Fitting a nanobody to a scytalone dehydratase-like protein

A site that mixes nonpolar side chains with carboxylates and loop backbone poses an awkward chemical problem: a binder must cover the greasy parts without depriving the polar groups of hydrogen bonds. The target here, a scytalone dehydratase-like domain-containing protein from leotiomyceta, offered a nanobody such a surface. All structures and binding outcomes below were computed, not measured.

Target sequence: MDPSVGSELAYILKEVTFEWADSYDAKDWNRLRKILAPTLRVDYSEVTGESLKVVSRDEFVGIVSSENFVGDPLVDTQHLVGASRFTRASEDEVQGFHQIRAAHQRYTSPDKTQVEAKGHGHALIRHDYKKIDGKWLLAGLKPTVRWNEYDFEKIFKGH

Starting nanobody: DVQLVESGGGLVQAGGSLRLSCAASGFTFSDYYMYWGRQAPGKGREWVSGISGRRGTTAYASSVKGRFTISRDNAKNTLYLQMNNLKPEDTALYYCARLKFGYGWPGFFAYWGQGTQVTVSS

Here is the predicted structure of the unmutated complex.
Amino acid sequence: MDPSVGSELAYILKEVTFEWADSYDAKDWNRLRKILAPTLRVDYSEVTGESLKVVSRDEFVGIVSSENFVGDPLVDTQHLVGASRFTRASEDEVQGFHQIRAAHQRYTSPDKTQVEAKGHGHALIRHDYKKIDGKWLLAGLKPTVRWNEYDFEKIFKGH
Amino acid sequence: DVQLVESGGGLVQAGGSLRLSCAASGFTFSDYYMYWGRQAPGKGREWVSGISGRRGTTAYASSVKGRFTISRDNAKNTLYLQMNNLKPEDTALYYCARLKFGYGWPGFFAYWGQGTQVTVSS
């Protein structure tokens, strides 16, 4: 059985992952919500030591968009997605594996004239896609972190 | 030690209101994203509403938006959930939770309390 996807589907799935990445960088949470499945499987075991968790779309967006994370107006990001590989799991389920570098810069104040910290994550990220009502949506994430650069732990404060 | 103690649950008629409280100790309350979750019998835990530590930015599950209001009082180390227009499907054990942090990758796991029961009769 050939698990590959065709070029047209690969393009569609790459656009789902683009919307994920760019919605974070633009802090556009409506764009993010539009590409998420109603529930997602989040596997951050290699990042936080936490086991697999199933979260609702509302929980995912609510946490990511908070000022404790990507919603913090003092933090700019760029999620650079590189080369990708796709593996079909079923007619309605595909896994995408993407090289990713997530750059982060924290500023001291809203005028963004002075940098407080820089931190970059280097990873392979698995995105799980599911076809729901004719539309491919992001239904899971698993980052495998290769390393973090600079003061990554200072980017997302518990403030 | 992190402690989260929920109160204010009870039995209420459909359409009624309840206010839940969560007393927090063992950490700097204002530094942490807090949320309410709930678990109906035989079902998985559902995230209900969250609020950021300092700016108090709120978010809601679509099932409760417009009916529930999360708030916090950082001076009293207390998290609140005002629940209005309650429905039988809101019946659940309600948990207060403090979000854990990952190293730059958002975490979705929390420390949570023992919960307070809310039962909505028709």

Numbering runs sequentially along each chain, without an antibody scheme. Initially, the binder's CDR3 laid Leu99, Trp105, Pro106 and Phe108 against mostly hydrophobic target residues. In CDR2, Ser52 and Thr57 hydrogen-bonded to target Glu67, while framework Trp47 rested on target Asp58 and Glu59.

Trial 1 made F101Y and G102K in CDR3, where Phe101 lay against target Phe69 and Gly102 grazed target Thr48. The modelled interface improved, and both mutations were kept. Tyr101 only brushed Phe69 and Lys102 found no steady partner, so the contacts did not explain the gain.

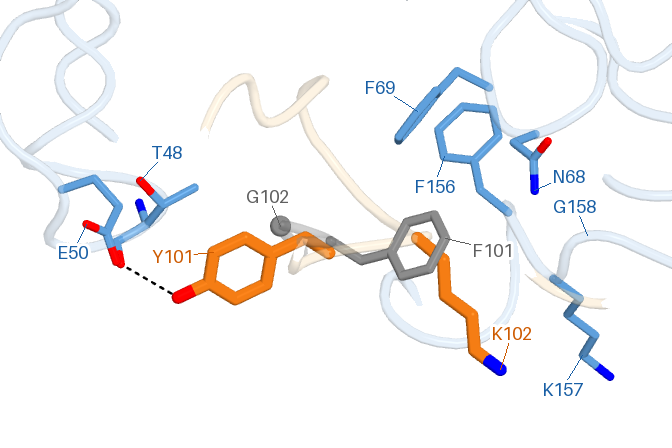
F101Y and G102K near target Thr48, Glu50 and Phe69, with old side chains gray, new ones orange and target residues blue. Only one of the repeated predictions is pictured each time, with dashes for its possible hydrogen bonds; a bond that most other predictions lack is treated as absent in the text.

Trial 2 removed those two lightly engaged side chains with Y101G and K102G. Predicted affinity decreased, and the nanobody could not be placed reliably. Adjacent glycines may have left CDR3 too flexible.

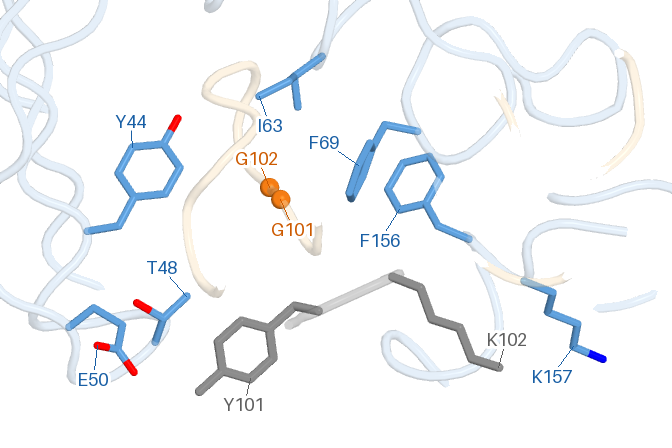
Y101G and K102G, laid onto the earlier pose, near target Thr48 and Phe69.

Trial 3 combined L99H and Y101R. Leu99 packed against target Ile63 and Phe69, while Tyr101 just reached the latter. The pair was strongly disfavored by the calculation, with no dependable binding geometry. A polar histidine probably suited that nonpolar patch badly, though the arginine could also have contributed.

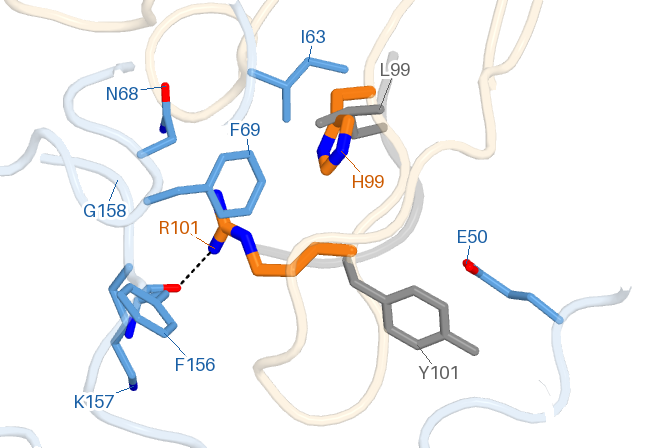
L99H and Y101R with target Glu50, Ile63 and Phe69.

Trial 4 introduced L99F and P106Y, replacing the same leucine and a proline that touched target Val64 and Phe69. This was a much poorer predicted binder, and its placement was uncertain. Two added rings may have crowded the space around Phe69.

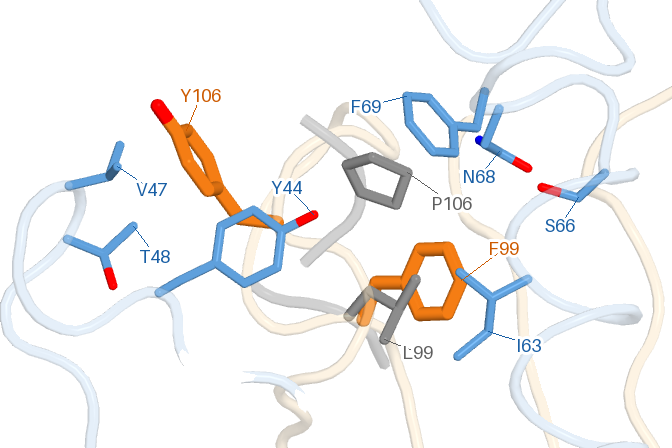
L99F and P106Y beside target Ile63, Asn68 and Phe69.

Trial 5 tested Y33W and W105E. In CDR1, Tyr33 hydrogen-bonded to the backbone of target Gly62 and contacted target Ile63, Ser66 and Asn68. Trp105 sat among target Tyr44, Val47, Pro143 and Phe152. Predicted affinity decreased sharply, and no convincing complex emerged. Losing the tyrosine hydroxyl and putting a charge in hydrophobic surroundings were both plausible costs.

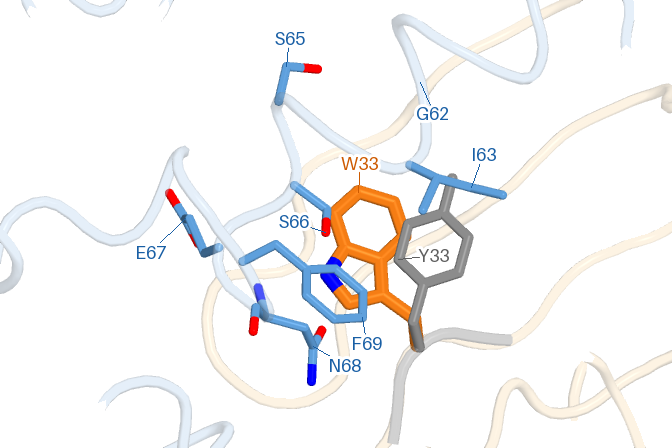
Y33W, superimposed on the earlier pose, near target Gly62, Ile63 and Ser66.

Trial 6 paired K102G with W105F, removing the unpartnered lysine and shrinking the ring in that hydrophobic cluster. The modelled interface deteriorated greatly, leaving no trustworthy contacts to inspect. Phenylalanine may have underfilled the tryptophan's space, or glycine may have loosened the loop.

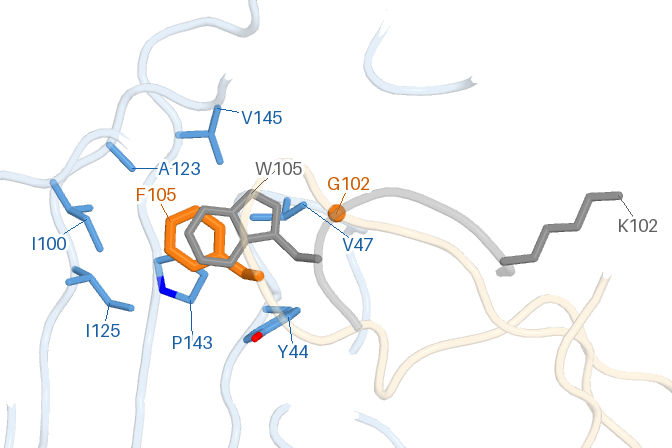
K102G and W105F, with target Tyr44, Val47 and Pro143.

Trial 7 made Y33R and L99Y at two binder positions that shared target Ile63 as a partner. The calculation strongly disfavored the variant and gave no reliable orientation. Both replacements brought more polarity toward the isoleucine, a possible source of the penalty.

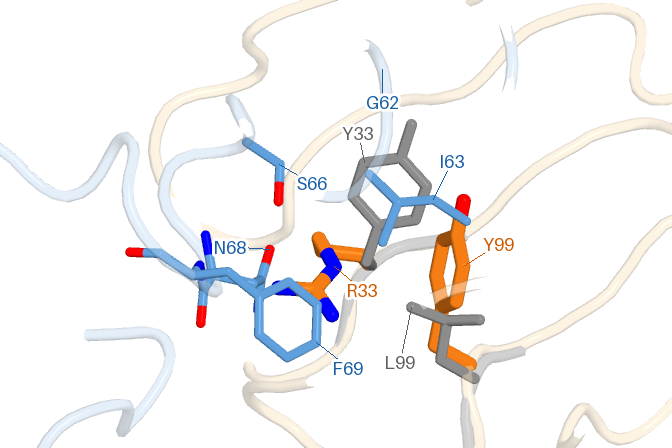
Y33R and L99Y, overlaid on the earlier pose, beside target Ile63 and Phe69.

Trial 8 changed CDR1 with S30Q and Y33T. Ser30 skimmed target Gly158, whereas Tyr33 lay along the target helix bearing Gly62 and Ile63. The result was a far poorer predicted binder, without a credible pose. Threonine was probably too short to replace the tyrosine's contacts, although its effect was not isolated.

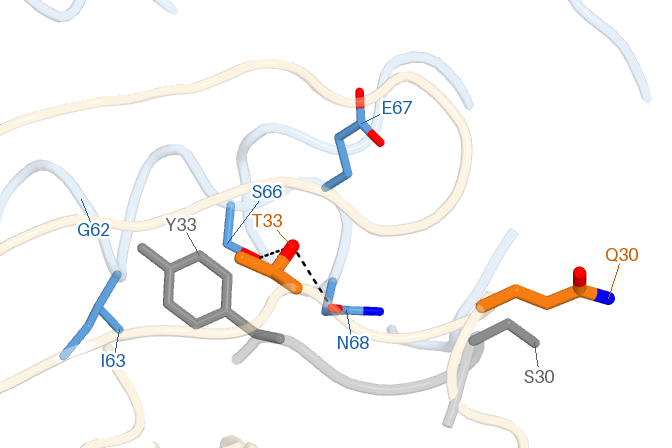
S30Q and Y33T with target Gly62, Ile63 and Asn68.

Trial 9 brought R54I and G104A. In CDR2, Arg54 hydrogen-bonded to the backbone of target Gly158 and leaned on target His159; in CDR3, Gly104 lightly touched target Phe69, Phe152 and Phe156. Predicted affinity decreased. With the pose unresolved, a lost hydrogen bond or a strained loop could only be suspected.

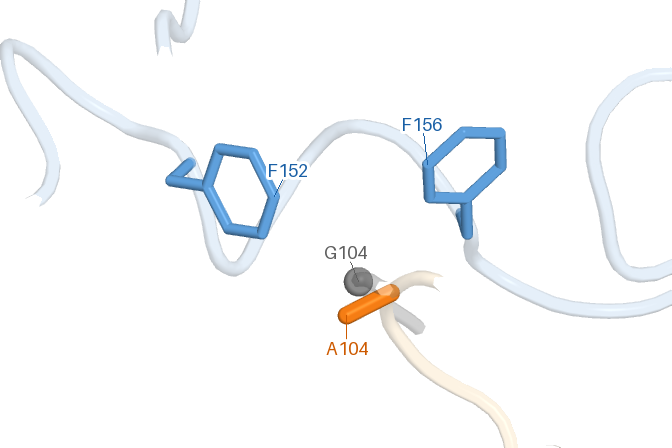
G104A near target Phe152 and Phe156.

Trial 10, still built on the design from trial 1, removed two CDR3 rings through Y103G and F109G. Tyr103 had rested on target Glu153, and Phe109 on target Glu50, Ser51 and Lys53. The modelled interface improved greatly, making this the best design so far. The glycines kept only faint contacts, but binder Asp31, Lys100 and Trp105 gained target His159, Glu50 and Phe69, respectively. Some contacts went, including the backbone hydrogen bond from Phe108 to target Lys53. Shedding bulky rings from polar surfaces may have let the loop settle more comfortably.

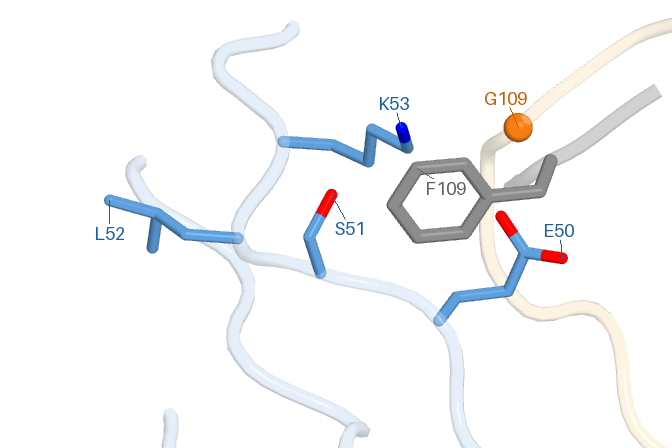
F109G beside target Glu50, Ser51, Leu52 and Lys53.

Trial 11 applied Y101N and K102G. By now Tyr101 contacted target Asn68, Gly158 and His159, and Lys102 reached target Thr48. Predicted affinity decreased steeply. Asn101 merely grazed target Glu50, Gly102 scarcely met Thr48, and binder Trp105 lost target Phe69 and Phe156 while gaining Val145. The replaced pair had perhaps helped position the rest of CDR3.

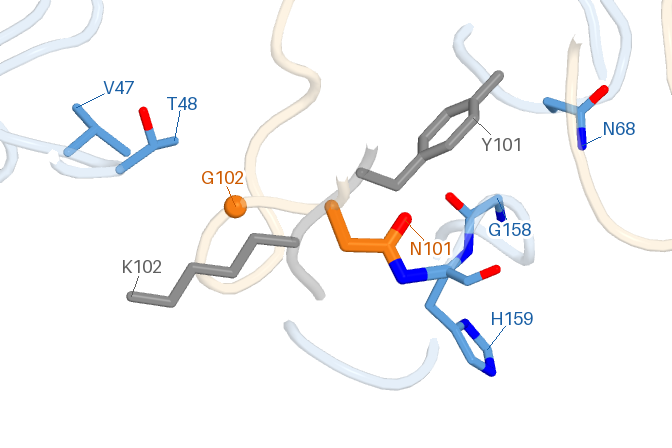
Y101N and K102G near target Thr48, Asn68 and His159.

Trial 12 made R54L and G104Y. Arg54 now only brushed target Glu67, while Gly104 shared a backbone-to-backbone hydrogen bond with target His159. The variant was disfavored by the calculation. Leu54 made little contact, yet Tyr104 hydrogen-bonded to target His79 and packed against target His104, Phe152 and Phe156. Those gains apparently did not repay the lost backbone bond and lost packing elsewhere, including that of binder Lys100 on target Glu50.

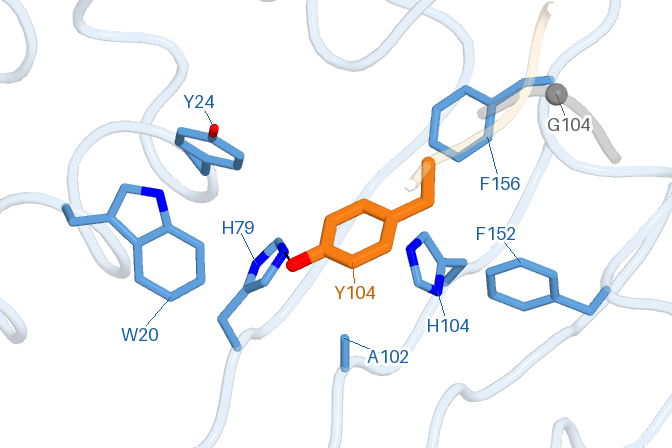
G104Y near target His79, His104 and Phe152, with the old binder laid onto the new pose.

Trial 13 replaced the same glycine through G104I and added F108V. Phe108 was nestled among target Val42, Tyr44, Lys53, Val55, Phe60 and Ile63. The modelled interface deteriorated severely, and no reliable arrangement was found. Valine probably could not span that patch, while a branched residue at binder position 104 may have restricted the backbone.

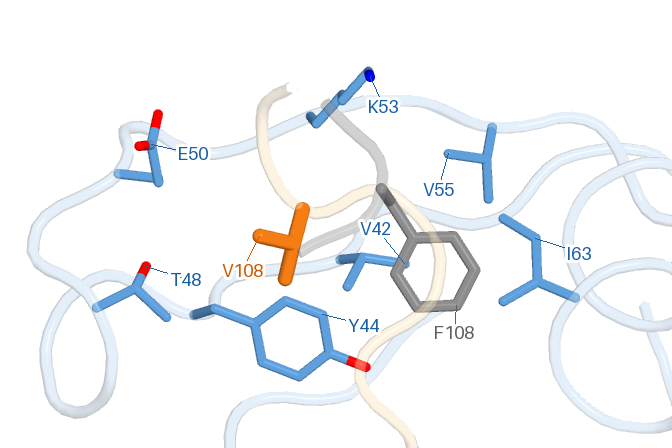
F108V among target Val42, Tyr44, Val55 and Ile63.

Trial 14 combined G104A with W105F, altering the backbone-bonded glycine and a tryptophan that touched target Val47, Phe69, His104, Phe152 and Phe156. It gave a much poorer predicted binder. Ala104 met Phe152 but lacked the backbone bond, and Phe105 lay against target Tyr44, Val47, Pro143 and Val145. Binder Asp31 and Tyr32 also lost target His159, suggesting that even conservative changes here could shift contacts beyond CDR3.

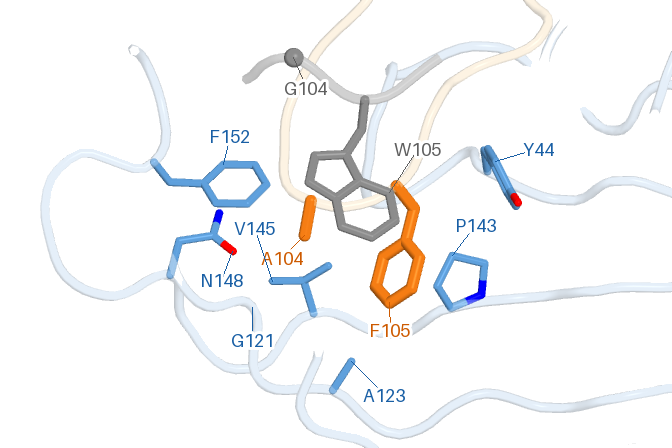
G104A and W105F near target Tyr44, Pro143 and Phe152, with the old binder superimposed on the new pose.

Trial 15 introduced R55G and P106I. In CDR2, Arg55 lay against target Glu67 and hydrogen-bonded to it through its own backbone; Pro106 contacted target Ile63 and Phe69. Predicted affinity increased, and both mutations were carried forward. Ile106 retained Phe69, and Gly55 had no lasting partner. Binder Gly56 and Thr57 gained hydrogen bonds to Glu67, and Tyr33 regained its bond to target Gly62, although Asp31 and Tyr32 let go of target His159. The reorganized polar contacts may explain the gain, but neither mutation could be credited alone.

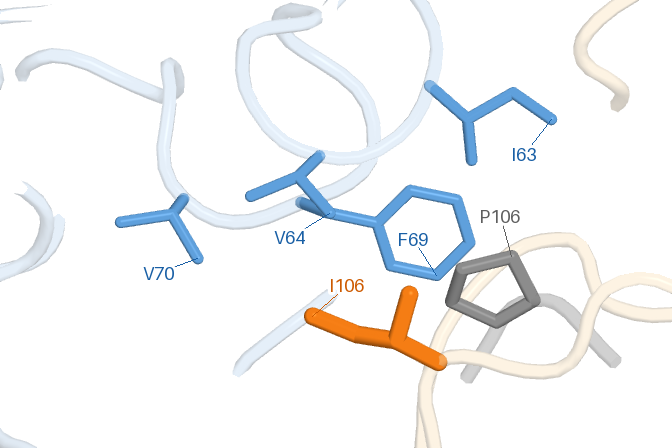
P106I beside target Ile63, Val64, Phe69 and Val70.

Trial 16 restored two starting residues with Y101F and G109F. In the best design so far, Tyr101 hydrogen-bonded to target Thr48 and Glu50, and the Gly109 backbone also bonded to Glu50. The modelled interface deteriorated. Phe101 turned to target Phe69 and Gly158, Phe109 covered target Glu50 through Lys53, and binder Trp105 gained contacts. The added packing seemingly failed to compensate for the missing hydrogen bonds.

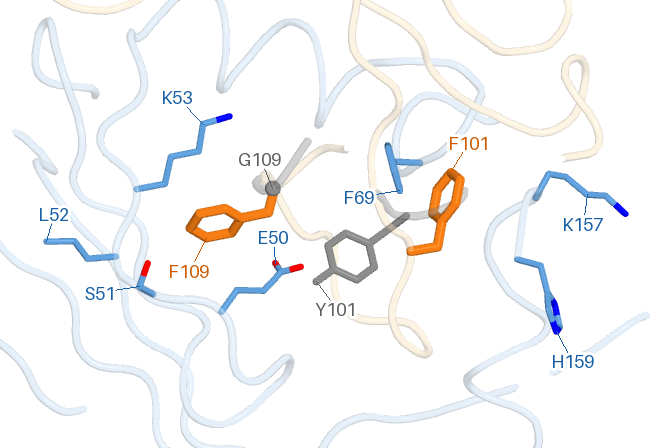
Y101F and G109F with target Glu50, Lys53 and Phe69.

Trial 17 changed the same two partners of target Glu50 with Y101L and G109F. The calculation disfavored this pair too. Leu101 rested on target His159, and Phe109 on target Glu50, Ser51 and Lys53. Again, trading hydrogen bonds for nonpolar contact was the likely cost.

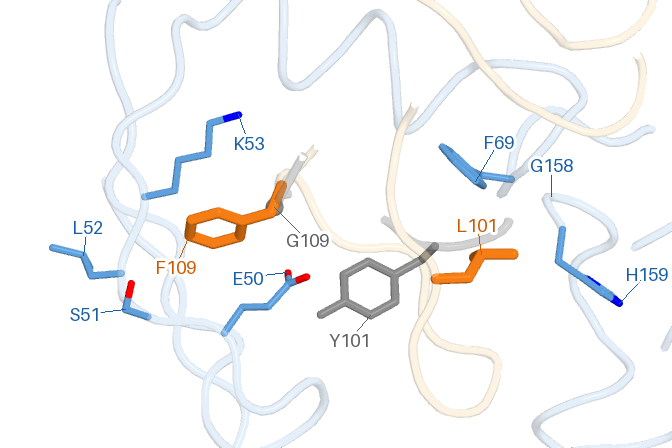
Y101L and G109F with target Glu50, Lys53 and His159.

The best design overall came from trial 15. Carrying R55G, F101Y, G102K, Y103G, P106I and F109G, it was a far better predicted binder than the start, with a confidently modelled interface.

Final nanobody: DVQLVESGGGLVQAGGSLRLSCAASGFTFSDYYMYWGRQAPGKGREWVSGISGRGGTTAYASSVKGRFTISRDNAKNTLYLQMNNLKPEDTALYYCARLKYKGGWIGFGAYWGQGTQVTVSS

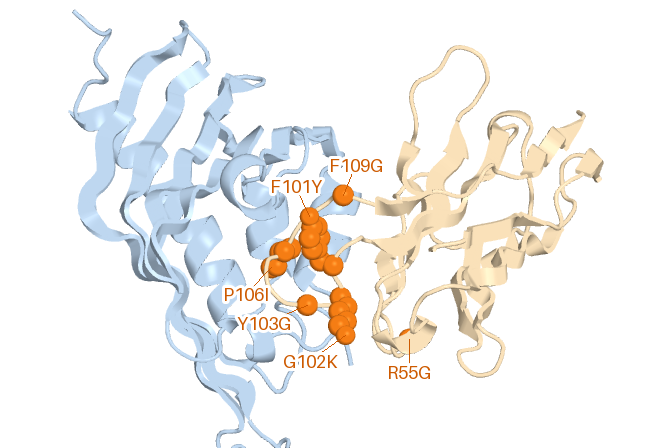
The final complex, with the target pale blue, the binder pale orange and side chains that differ from the start as orange spheres.

Because mutations always came in pairs, preferences at single positions remain inferences. The predictions favored a hydrophobic CDR3 core: Trp105 against target Val47, Val145 and Phe152; Phe108 against target Val42, Tyr44, Val55, Phe60 and Ile63; and aliphatic Leu99 and Ile106 on target Phe69. Around it they favored hydrogen bonds, from Tyr33 to the backbone of target Gly62, from Tyr101 to target Thr48 and Glu50, and from small CDR2 residues to target Glu67.

They also favored lysine at binder position 102 and glycine at 103, 104 and 109, with the last two ending up bonded through their backbones to target Phe156 and Glu50. The changes to avoid in the binder, by these predictions, were shrinking Trp105 or Phe108, replacing Tyr33 or Tyr101, putting polar or aromatic residues at 99, and adding bulk at 104 or 109, even when that bulk made new contacts.